The target was an IPExxxVDY family protein from Flavobacteriaceae.

Target sequence: MIQFDMCESLIILDQSKNGILTFCNRSKLFQLIFNNLCFELYEWELDAFKEYIHQLDASYWEKQLKHWSQQRKIPISVGKKHFIVLVNKEELIEIKQLLRYEKLQPELIGYHDIDYTFIEN

Starting minibinder sequence: SKNEEALILEDDDFDSVEIYVDDDGSVEIILRSDDEGDEPIRIYILGDVSEEELKELVKILLRLLREQN

A model of the two together, with the target as the first chain:
């Protein structure tokens, strides 16, 4: 059976102007969508990305690229395969806010029972 | 239309640089080394950027990223 965009297993954890963070209880994958880029991450990959983003020194990059005319001056390295995306300070703040998905208490989305408990006919 | 232009970088670490510019101003920069089986470095930029600005950005960005290692 093909389900519409209203998959009962998909949970929206947070949303911002340019992005959304979701969790699919069926696949156990998080999706971070930001500015038309989509990253599918297991929980441990998302945790690593949160730490990387937390340690990213935006002021360092903004200073180094001070005379660069474009507003997107902060490089985000995704994976260890040299995939680099430039964002601006406001976009970085958005990503940080989306990554605070703990506002929804992820322990309640545990792999054992969550999918069947929240689906109602 | 496609814009296929090659920029010559003075950086000895890379054998070639390819720049693809979309009509919407998005840019993909691919930096390759022919000597080893290393993966190319891909840089995605959103925004209207001139060829000279791209050349300078790549040099600055690669230097700074190497310093953080």
């Amino acid at each position: 059976m093909i389900q519409f965009d209203m998959c009962e297993s998909l949970i929206i954890l947070d949303q911002s102007k340019n992005g959304i963070l979701t969790f699919c209880n069926r696949s156990k994958l998080f999706q971070l969508i930001f500015n038309n880029l989509c990253f599918e991450l297991y929980e441990w990959e998302l945790d690593a990305f949160k730490e990387y983003i937390h340690q990213l020194d935006a002021s360092y990059w903004e200073k180094q690229l001070k005379h660069w005319s474009q507003q997107r001056k902060i490089p985000i390295s995704v994976g260890k395969k040299h995939f680099i995306v430039l964002v601006n300070k406001e976009e970085l703040i958005e990503i940080k806010q989306l990554l605070r998905y703990e506002k929804l208490q992820p322990e309640l989305i545990g792999y054992h029972d969550i999918d069947y408990t929240f689906i109602e006919n | 239309s496609k814009n296929e232009e090659a920029l010559i970088l003075e950086d000895d670490d890379f054998d070639s640089v390819e720049i693809y510019v979309d009509d919407d101003g998005s840019v993909e920069i691919i930096l390759r080394s022919d000597d080893e089986g290393d993966e190319p470095i891909r840089i995605y930029i959103l925004g209207d950027v001139s060829e000279e600005e791209l050349k300078e950005l790549v040099k600055i960005l690669l230097r700074l990223l190497r310093e953080q290692n």

Every complex described here was modeled, and every binding outcome is a prediction drawn from those models rather than a measurement.

The first design made the mutation Leu61Lys in the binder's helix. The starting binder could not be placed reliably on the target, so the leucine had no known partners. The mutation was computed to be unfavorable, and the starting sequence remained the current lead. The variant's placement was also uncertain, leaving no contacts to explain the result.

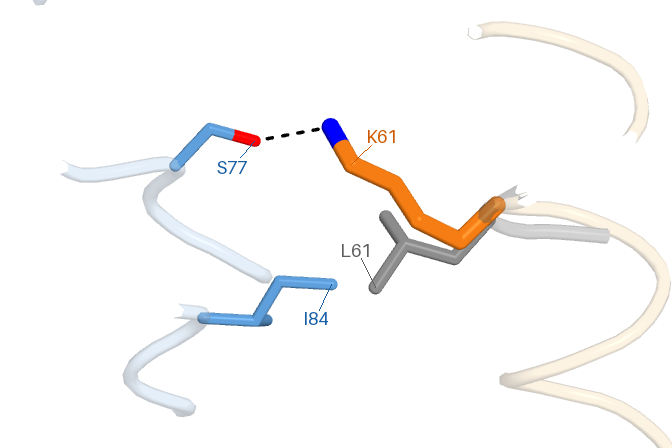
Leu61Lys near target Ser77 and Ile84, with the old binder laid onto the new pose; in the close-ups, old side chains are gray, new ones orange and target residues blue. Throughout, dashed lines are the polar contacts of just the one model drawn; the text goes by what most predictions agree on, which may be fewer bonds.

Leu57Ile/Gln68Arg changed two other helix residues, neither with assignable contacts. Predicted affinity was lower, and the pair was dropped. No dependable binding mode emerged, and the effect of the branched isoleucine could not be separated from that of the added positive charge.

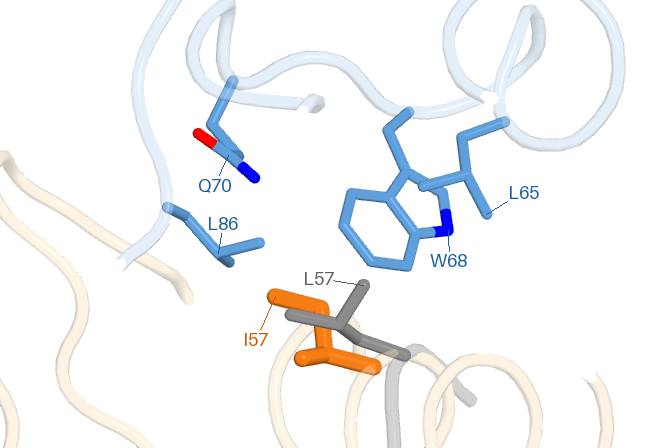
Leu57Ile with target Leu65, Trp68, Gln70 and Leu86.

Glu4Val replaced an acidic loop residue near the binder's N-terminus, whose partners were likewise unknown. Predicted affinity was essentially unchanged, and the mutation was not adopted. The valine made no consistent contact with the target, suggesting that this position lay outside the interface.

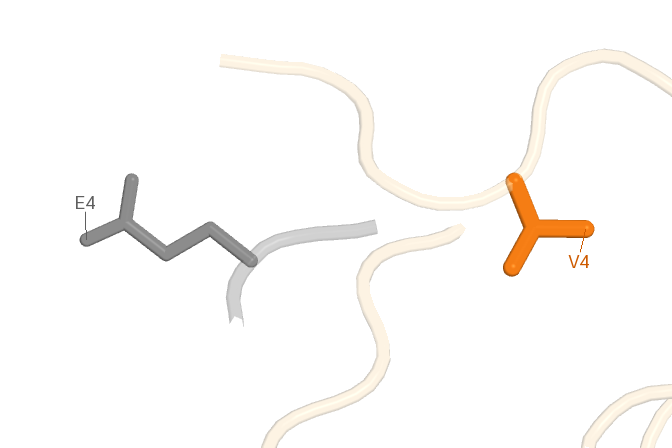
Glu4Val, with the old binder laid onto the new pose and no target residue near enough to draw.

Tyr44Val/Leu46Trp/Leu65Met altered the binder's third strand, the following loop and the helix, all at positions without established contacts. The combination was predicted to weaken binding and was set aside. The modeled complex was still too uncertain to show which mutation was responsible, or why.

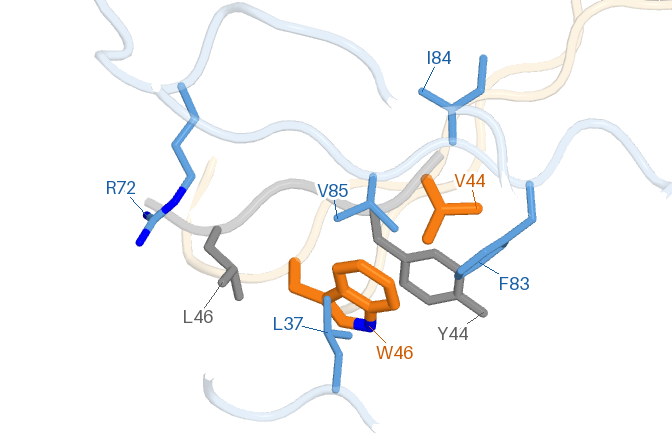
Tyr44Val and Leu46Trp with target Leu37, Arg72, Phe83, Ile84 and Val85.

Gly47Asp added an acidic side chain to the loop after the third strand, where the glycine had no identifiable partner. This mutation was predicted to strengthen binding, and the design became the current lead. The binder now had a defined position, with its Asp47 resting against target Gln70 and Arg72 and forming a salt bridge to the arginine. That charge pair probably helped anchor the loop, and replacing a flexible glycine may also have steadied it.

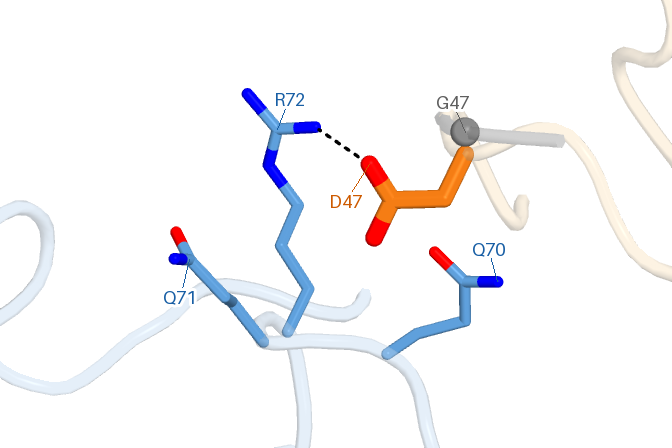
Gly47Asp beside target Gln70, Gln71 and Arg72.

Asp48Glu/Leu64Met/Leu65Ile was built on that lead. Binder Asp48 had only grazed target Gln70, while in the helix Leu64 had lain against target Trp61 and Gln64, and binder Leu65 against target Ile84. The set was computed to be favorable, and all three mutations were carried forward.

Binder Glu48 made a backbone hydrogen bond to target Gln70, Met64 touched target Trp61 and Pro75, and Ile65 stayed on target Ile84. Elsewhere in the binder, Tyr44 reached target Leu37, Glu53 hydrogen-bonded to the backbone of target Ser69, and Leu61 met target Pro75, although Gln68 left target Trp61. The reshaped nonpolar side chains may have seated the helix better, but no single mutation could be credited.

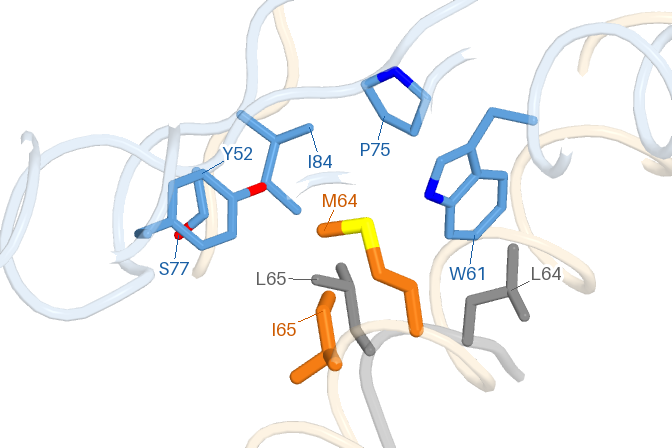
Leu64Met and Leu65Ile with target Tyr52, Trp61, Pro75, Ser77 and Ile84, the old binder laid onto the new pose.

Ser50Pro changed the loop leading into the helix, where the serine had made no lasting contact with the target. Predicted affinity was higher, and the proline joined the current lead. It only brushed target Ser69, but contacts around it rearranged. Binder Asp47 gained packing against target Gln71 and a hydrogen bond to that residue's backbone, and binder Glu56 met target Trp68. In exchange, the binder lost the Glu48 hydrogen bond to target Gln70, the Val49 contact with target Trp68 and the Leu57 contact with target Leu86. Proline restricts the backbone, so the benefit likely came through the shape of the loop.

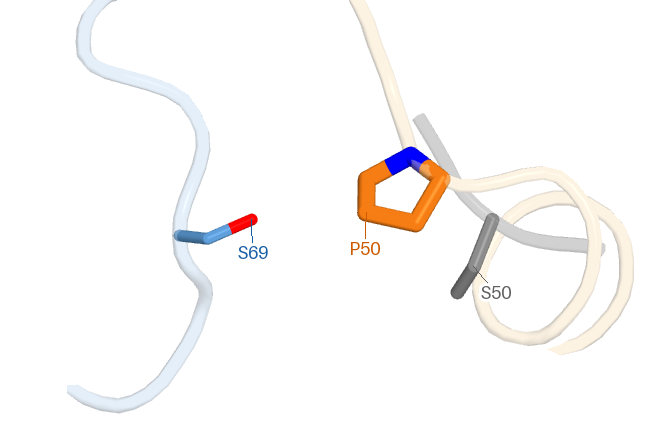
Ser50Pro next to target Ser69.

Pro50Lys then exchanged that proline, with its light touch on target Ser69, for a long, charged residue. The exchange was predicted to be harmful, so proline stayed. Lysine made the same marginal contact. With both serine and lysine faring worse than proline, backbone restraint seemed the likeliest role of this position.

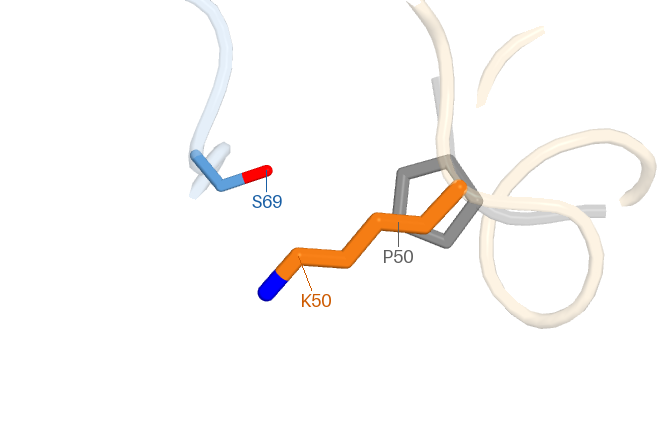
Pro50Lys next to target Ser69.

Asn3Leu/Glu28Asp/Ile60Val combined mutations in the binder's N-terminal loop, second strand and helix. Of the old residues, only Ile60 had a regular partner, target Trp68. The design was computed to be unfavorable and was not kept. Binder Val60 still touched that tryptophan, and the other two positions stayed clear of the target, so the contacts did not explain the decline.

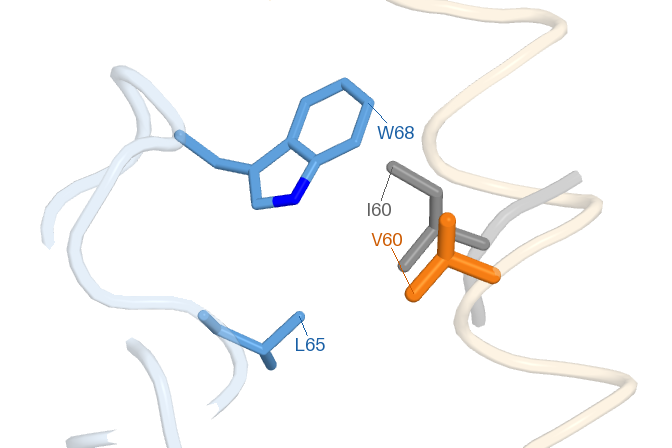
Ile60Val with target Leu65 and Trp68.

Tyr44Trp enlarged an aromatic residue on the third strand. The tyrosine had nestled against target Leu37 and Val85 while its backbone hydrogen-bonded to those of target Ile84 and Leu86. Predicted affinity was far lower, and tyrosine was retained. Tryptophan preserved the backbone pairing and the contact with target Val85 but lost target Leu37. The larger ring system probably could not fit as tyrosine had, which suggested that side-chain shape mattered even when strand pairing was intact.

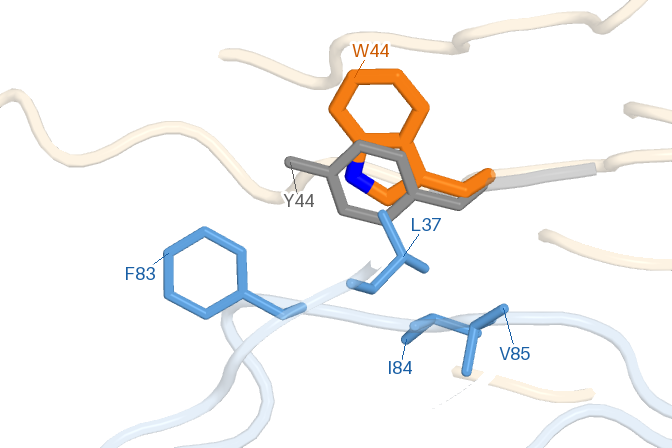
Tyr44Trp with target Leu37, Phe83, Ile84 and Val85.

Ile65Glu put a carboxylate at a helix position that had rested on target Ile84. It was predicted to weaken binding greatly and was rejected. The glutamate still reached target Ile84, but binder Asp47 lost its packing and hydrogen bond with target Gln71, and binder Leu57 lost target Gln70. Holding a charge against a nonpolar side chain likely cost hydration without providing a compensating partner.

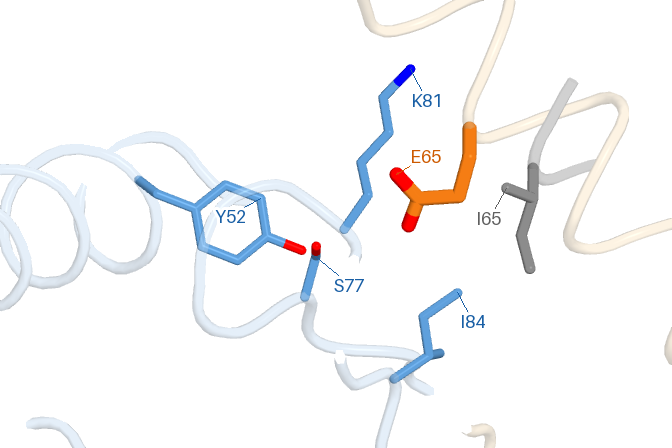
Ile65Glu with target Tyr52, Ser77, Lys81 and Ile84.

Glu56Tyr replaced a helix glutamate that had lain alongside target Trp68. The mutation was computed to be strongly unfavorable, leaving the current lead unchanged. Instead of stacking on the tryptophan, the tyrosine found no stable target contact. Binder Asp47 also lost its packing on target Gln71 and its hydrogen bonds to the backbones of target Gln71 and Arg72. A flexible glutamate may have fitted beside this target loop where a rigid ring could not.

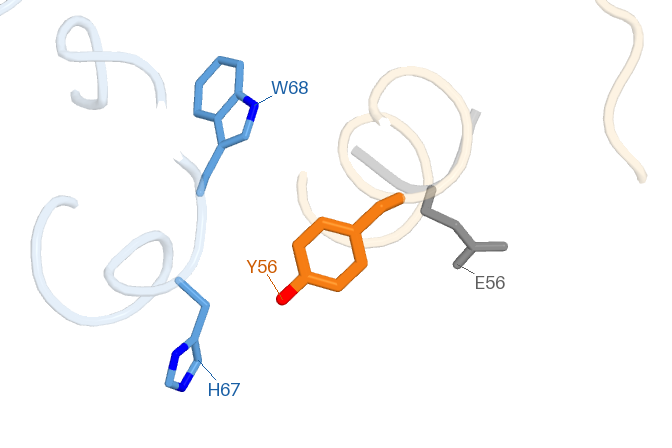
Glu56Tyr near target His67 and Trp68.

Glu53Lys reversed the charge of a helix residue that had touched target Trp68 and hydrogen-bonded to target Ser69. Predicted affinity fell sharply, and glutamate was kept. The binder could no longer be placed with confidence, so no new contacts could be read. Lysine's side chain cannot accept a hydrogen bond as a carboxylate can, and its charge may have been unwelcome near the loop bearing target Arg72.

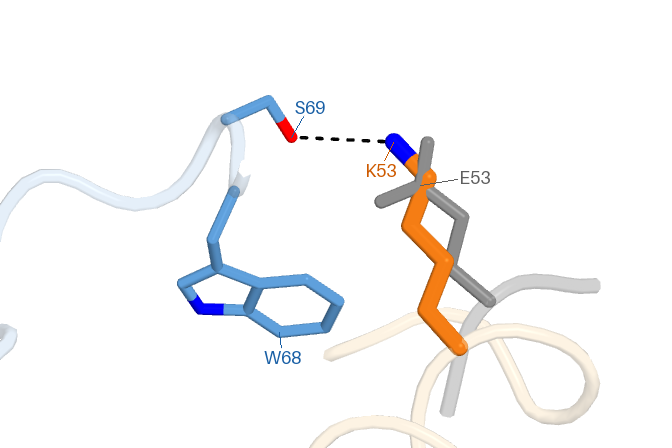
Glu53Lys with target Trp68 and Ser69.

Leu46Pro/Asp47Glu/Glu53Asp changed a loop leucine and the lengths of two acidic side chains. In the binder, Leu46 had touched target Asn35 and Arg72, Asp47 had engaged target Gln70, Gln71 and Arg72, and Glu53 had met target Trp68 and Ser69. Together the mutations were predicted to be very harmful, and none was adopted.

Binder Pro46 touched target Arg72 and made a backbone hydrogen bond to it, but lost target Asn35. Binder Glu47 kept the salt bridge and hydrogen bonds while losing packing on target Gln71. In the helix, Asp53 stayed on target Trp68 without bonding to target Ser69, and Leu57 lost target Gln70. Since the charges were preserved, side-chain reach or loop geometry was the probable cause, though no mutation was isolated.

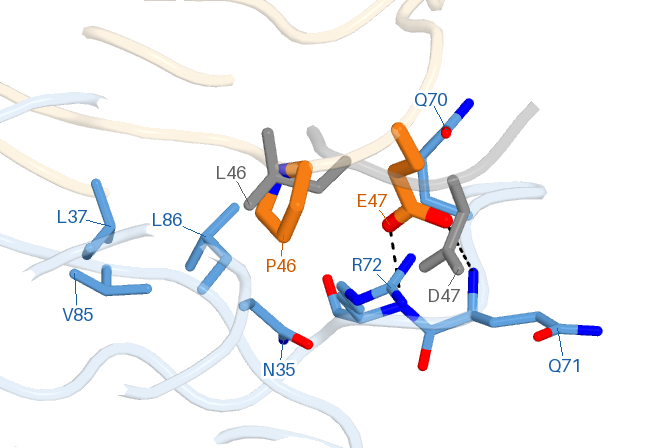
Leu46Pro and Asp47Glu amid target residues including Asn35, Gln70, Gln71 and Arg72.

Leu61Ala shortened a helix side chain that had leaned on target Leu86. This was predicted to weaken binding substantially, and leucine stayed. Alanine no longer reached the target, while binder Asp47 lost packing on target Gln71 and binder Leu57 on target Gln70. The truncation probably left a gap in the hydrophobic interface. A need for nonpolar bulk would also fit the earlier Leu61Lys result.

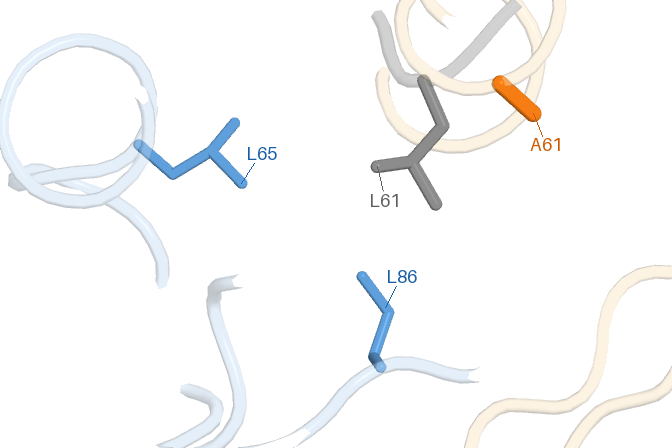
Leu61Ala with target Leu65 and Leu86.

Leu54Val/Ile60Val trimmed two helix residues, of which Leu54 had no persistent target contact and Ile60 had touched target Trp68. Predicted affinity was much lower, and the current lead stood. The binder shifted, bringing its Val60 onto target Trp61, Gln64 and Leu65, and the strand pairing slipped out of register. Binder Arg42 lost its backbone bonds to target His82 and Ile84, and binder Tyr44 paired with target His82 in place of Leu86. Binder Leu46 now paired with target Ile84 and touched target Phe83. Position 54 may have supported the binder's own fold, but its effect was not tested alone.

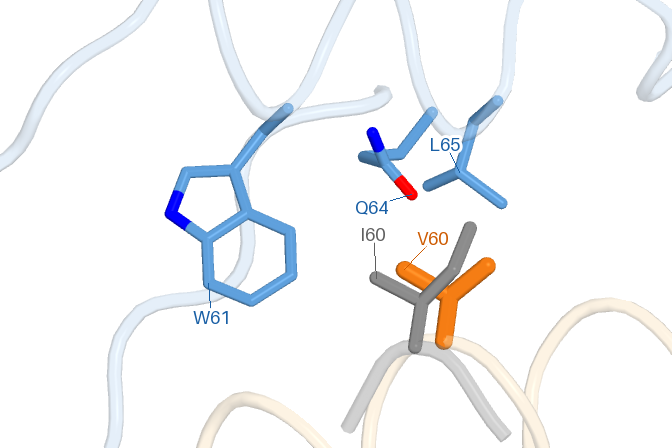
Ile60Val with target Trp61, Gln64 and Leu65, the old binder laid onto the new pose.

Glu39Thr/Asp47Gln neutralized two acidic loop residues. Binder Glu39 had made glancing contact with target His82, while Asp47 had held target Gln70 through Arg72 by packing, hydrogen bonds and the salt bridge. The pair was computed to be highly unfavorable and was discarded. No reliable binding mode remained. Loss of the charge pair with target Arg72 was a plausible cause, consistent with Gly47Asp, although the threonine could have contributed.

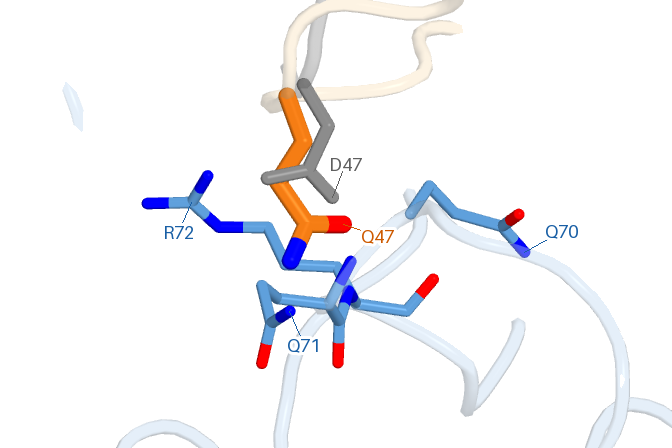
Asp47Gln with target Gln70, Gln71 and Arg72, the variant laid onto the earlier design's pose.

Glu39Asn/Tyr44Leu/Asp47Asn changed the same two acids, beside target His82 and Arg72 respectively, along with the strand tyrosine that had covered target Leu37 and Val85. Predicted affinity dropped steeply, and the design was not pursued. Its position on the target was again unresolved. Asparagine resembles aspartate in size but cannot form the salt bridge, and leucine lacks tyrosine's flat ring. Either loss might have mattered, and the three mutations could not be disentangled.

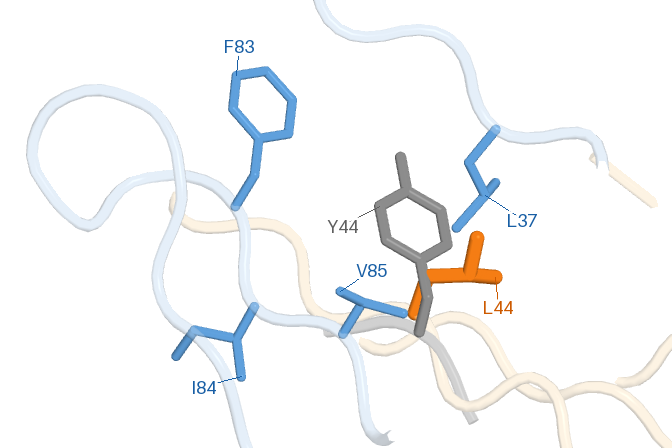
Tyr44Leu with target Leu37, Phe83, Ile84 and Val85, the variant laid onto the earlier design's pose.

Leu7Ile/Ile60Val paired a mutation in the N-terminal loop, where Leu7 had no regular target partner, with shortening of the helix isoleucine that touched target Trp68. The pair was predicted to be helpful and became the current lead. Binder Ile7 remained off the interface and Val60 stayed on target Trp68, so their contacts offered no explanation. Ile60Val had now appeared in one favorable and two unfavorable designs, suggesting that the accompanying mutations made the difference; its own effect remained unknown.

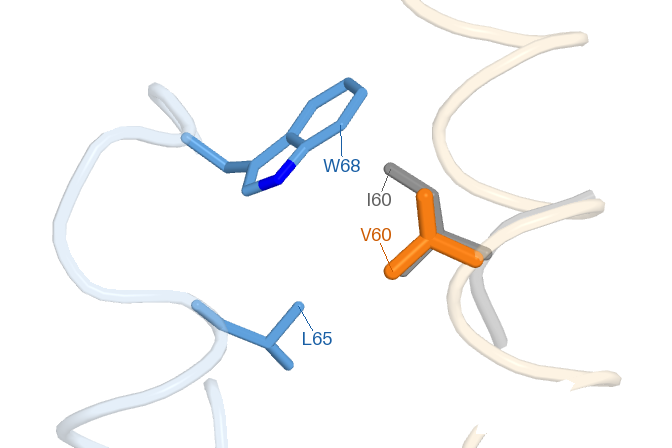
Ile60Val beside target Leu65 and Trp68.

That design was the best overall, with a confidently modeled interface and far higher predicted affinity than the start. It carried Leu7Ile/Gly47Asp/Asp48Glu/Ser50Pro/Ile60Val/Leu64Met/Leu65Ile.

Final sequence: SKNEEAIILEDDDFDSVEIYVDDDGSVEIILRSDDEGDEPIRIYILDEVPEEELKELVKVLLRMIREQN

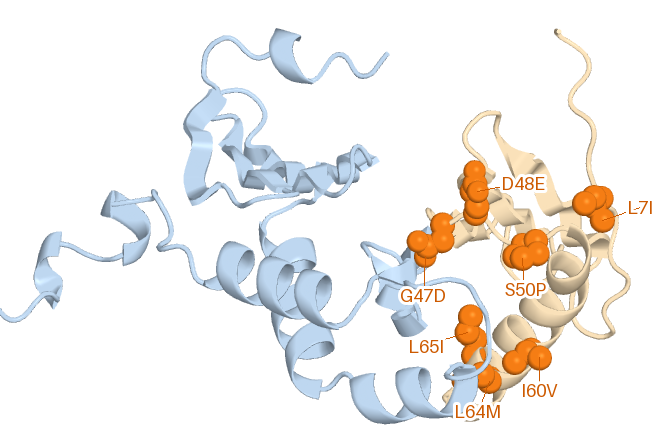
The whole final complex, with the target pale blue, the binder pale orange and side chains that differ from the start shown as orange spheres.

The predictions favored a binder that combined a paired strand, an acidic loop and a helix with a nonpolar face. On the strand, binder Arg42 and Tyr44 formed backbone hydrogen bonds along target His82, Ile84 and Leu86, while binder Ile43 and Ile45 covered target Ile84 and Leu86, respectively. Just before the strand, binder Glu39 hydrogen-bonded to target His82. Tyrosine was the preferred residue at binder position 44, where it reached both target Leu37 and Val85.

Along the target loop from Trp68 to Arg72, the models favored acidic partners. Binder Asp47 supplied the salt bridge to target Arg72 and hydrogen bonds to the neighboring backbone, Glu53 bonded to target Ser69, and Glu56 flanked target Trp68. Binder Leu46 added packing on target Asn35 and Arg72, and proline was preferred at binder position 50, probably for its rigidity.

On the helix, the favored packing residues were mostly aliphatic. Binder Leu57 and Val60 met target Trp68, Leu61 met target Leu65 and Leu86, and Ile65 met target Ile84. Binder Met64 lay across target Tyr60, Trp61, Gln64 and Leu65, with binder Gln68 also touching the two aromatic rings.

In the binder, single mutations argued against tryptophan at 44, lysine at 50 or 53, tyrosine at 56, alanine or lysine at 61, and glutamate at 65. Combined mutations suggested, less firmly, that predicted binding also suffered when binder Asp47 was neutralized or lengthened, or when binder Glu53 or Leu54 was shortened.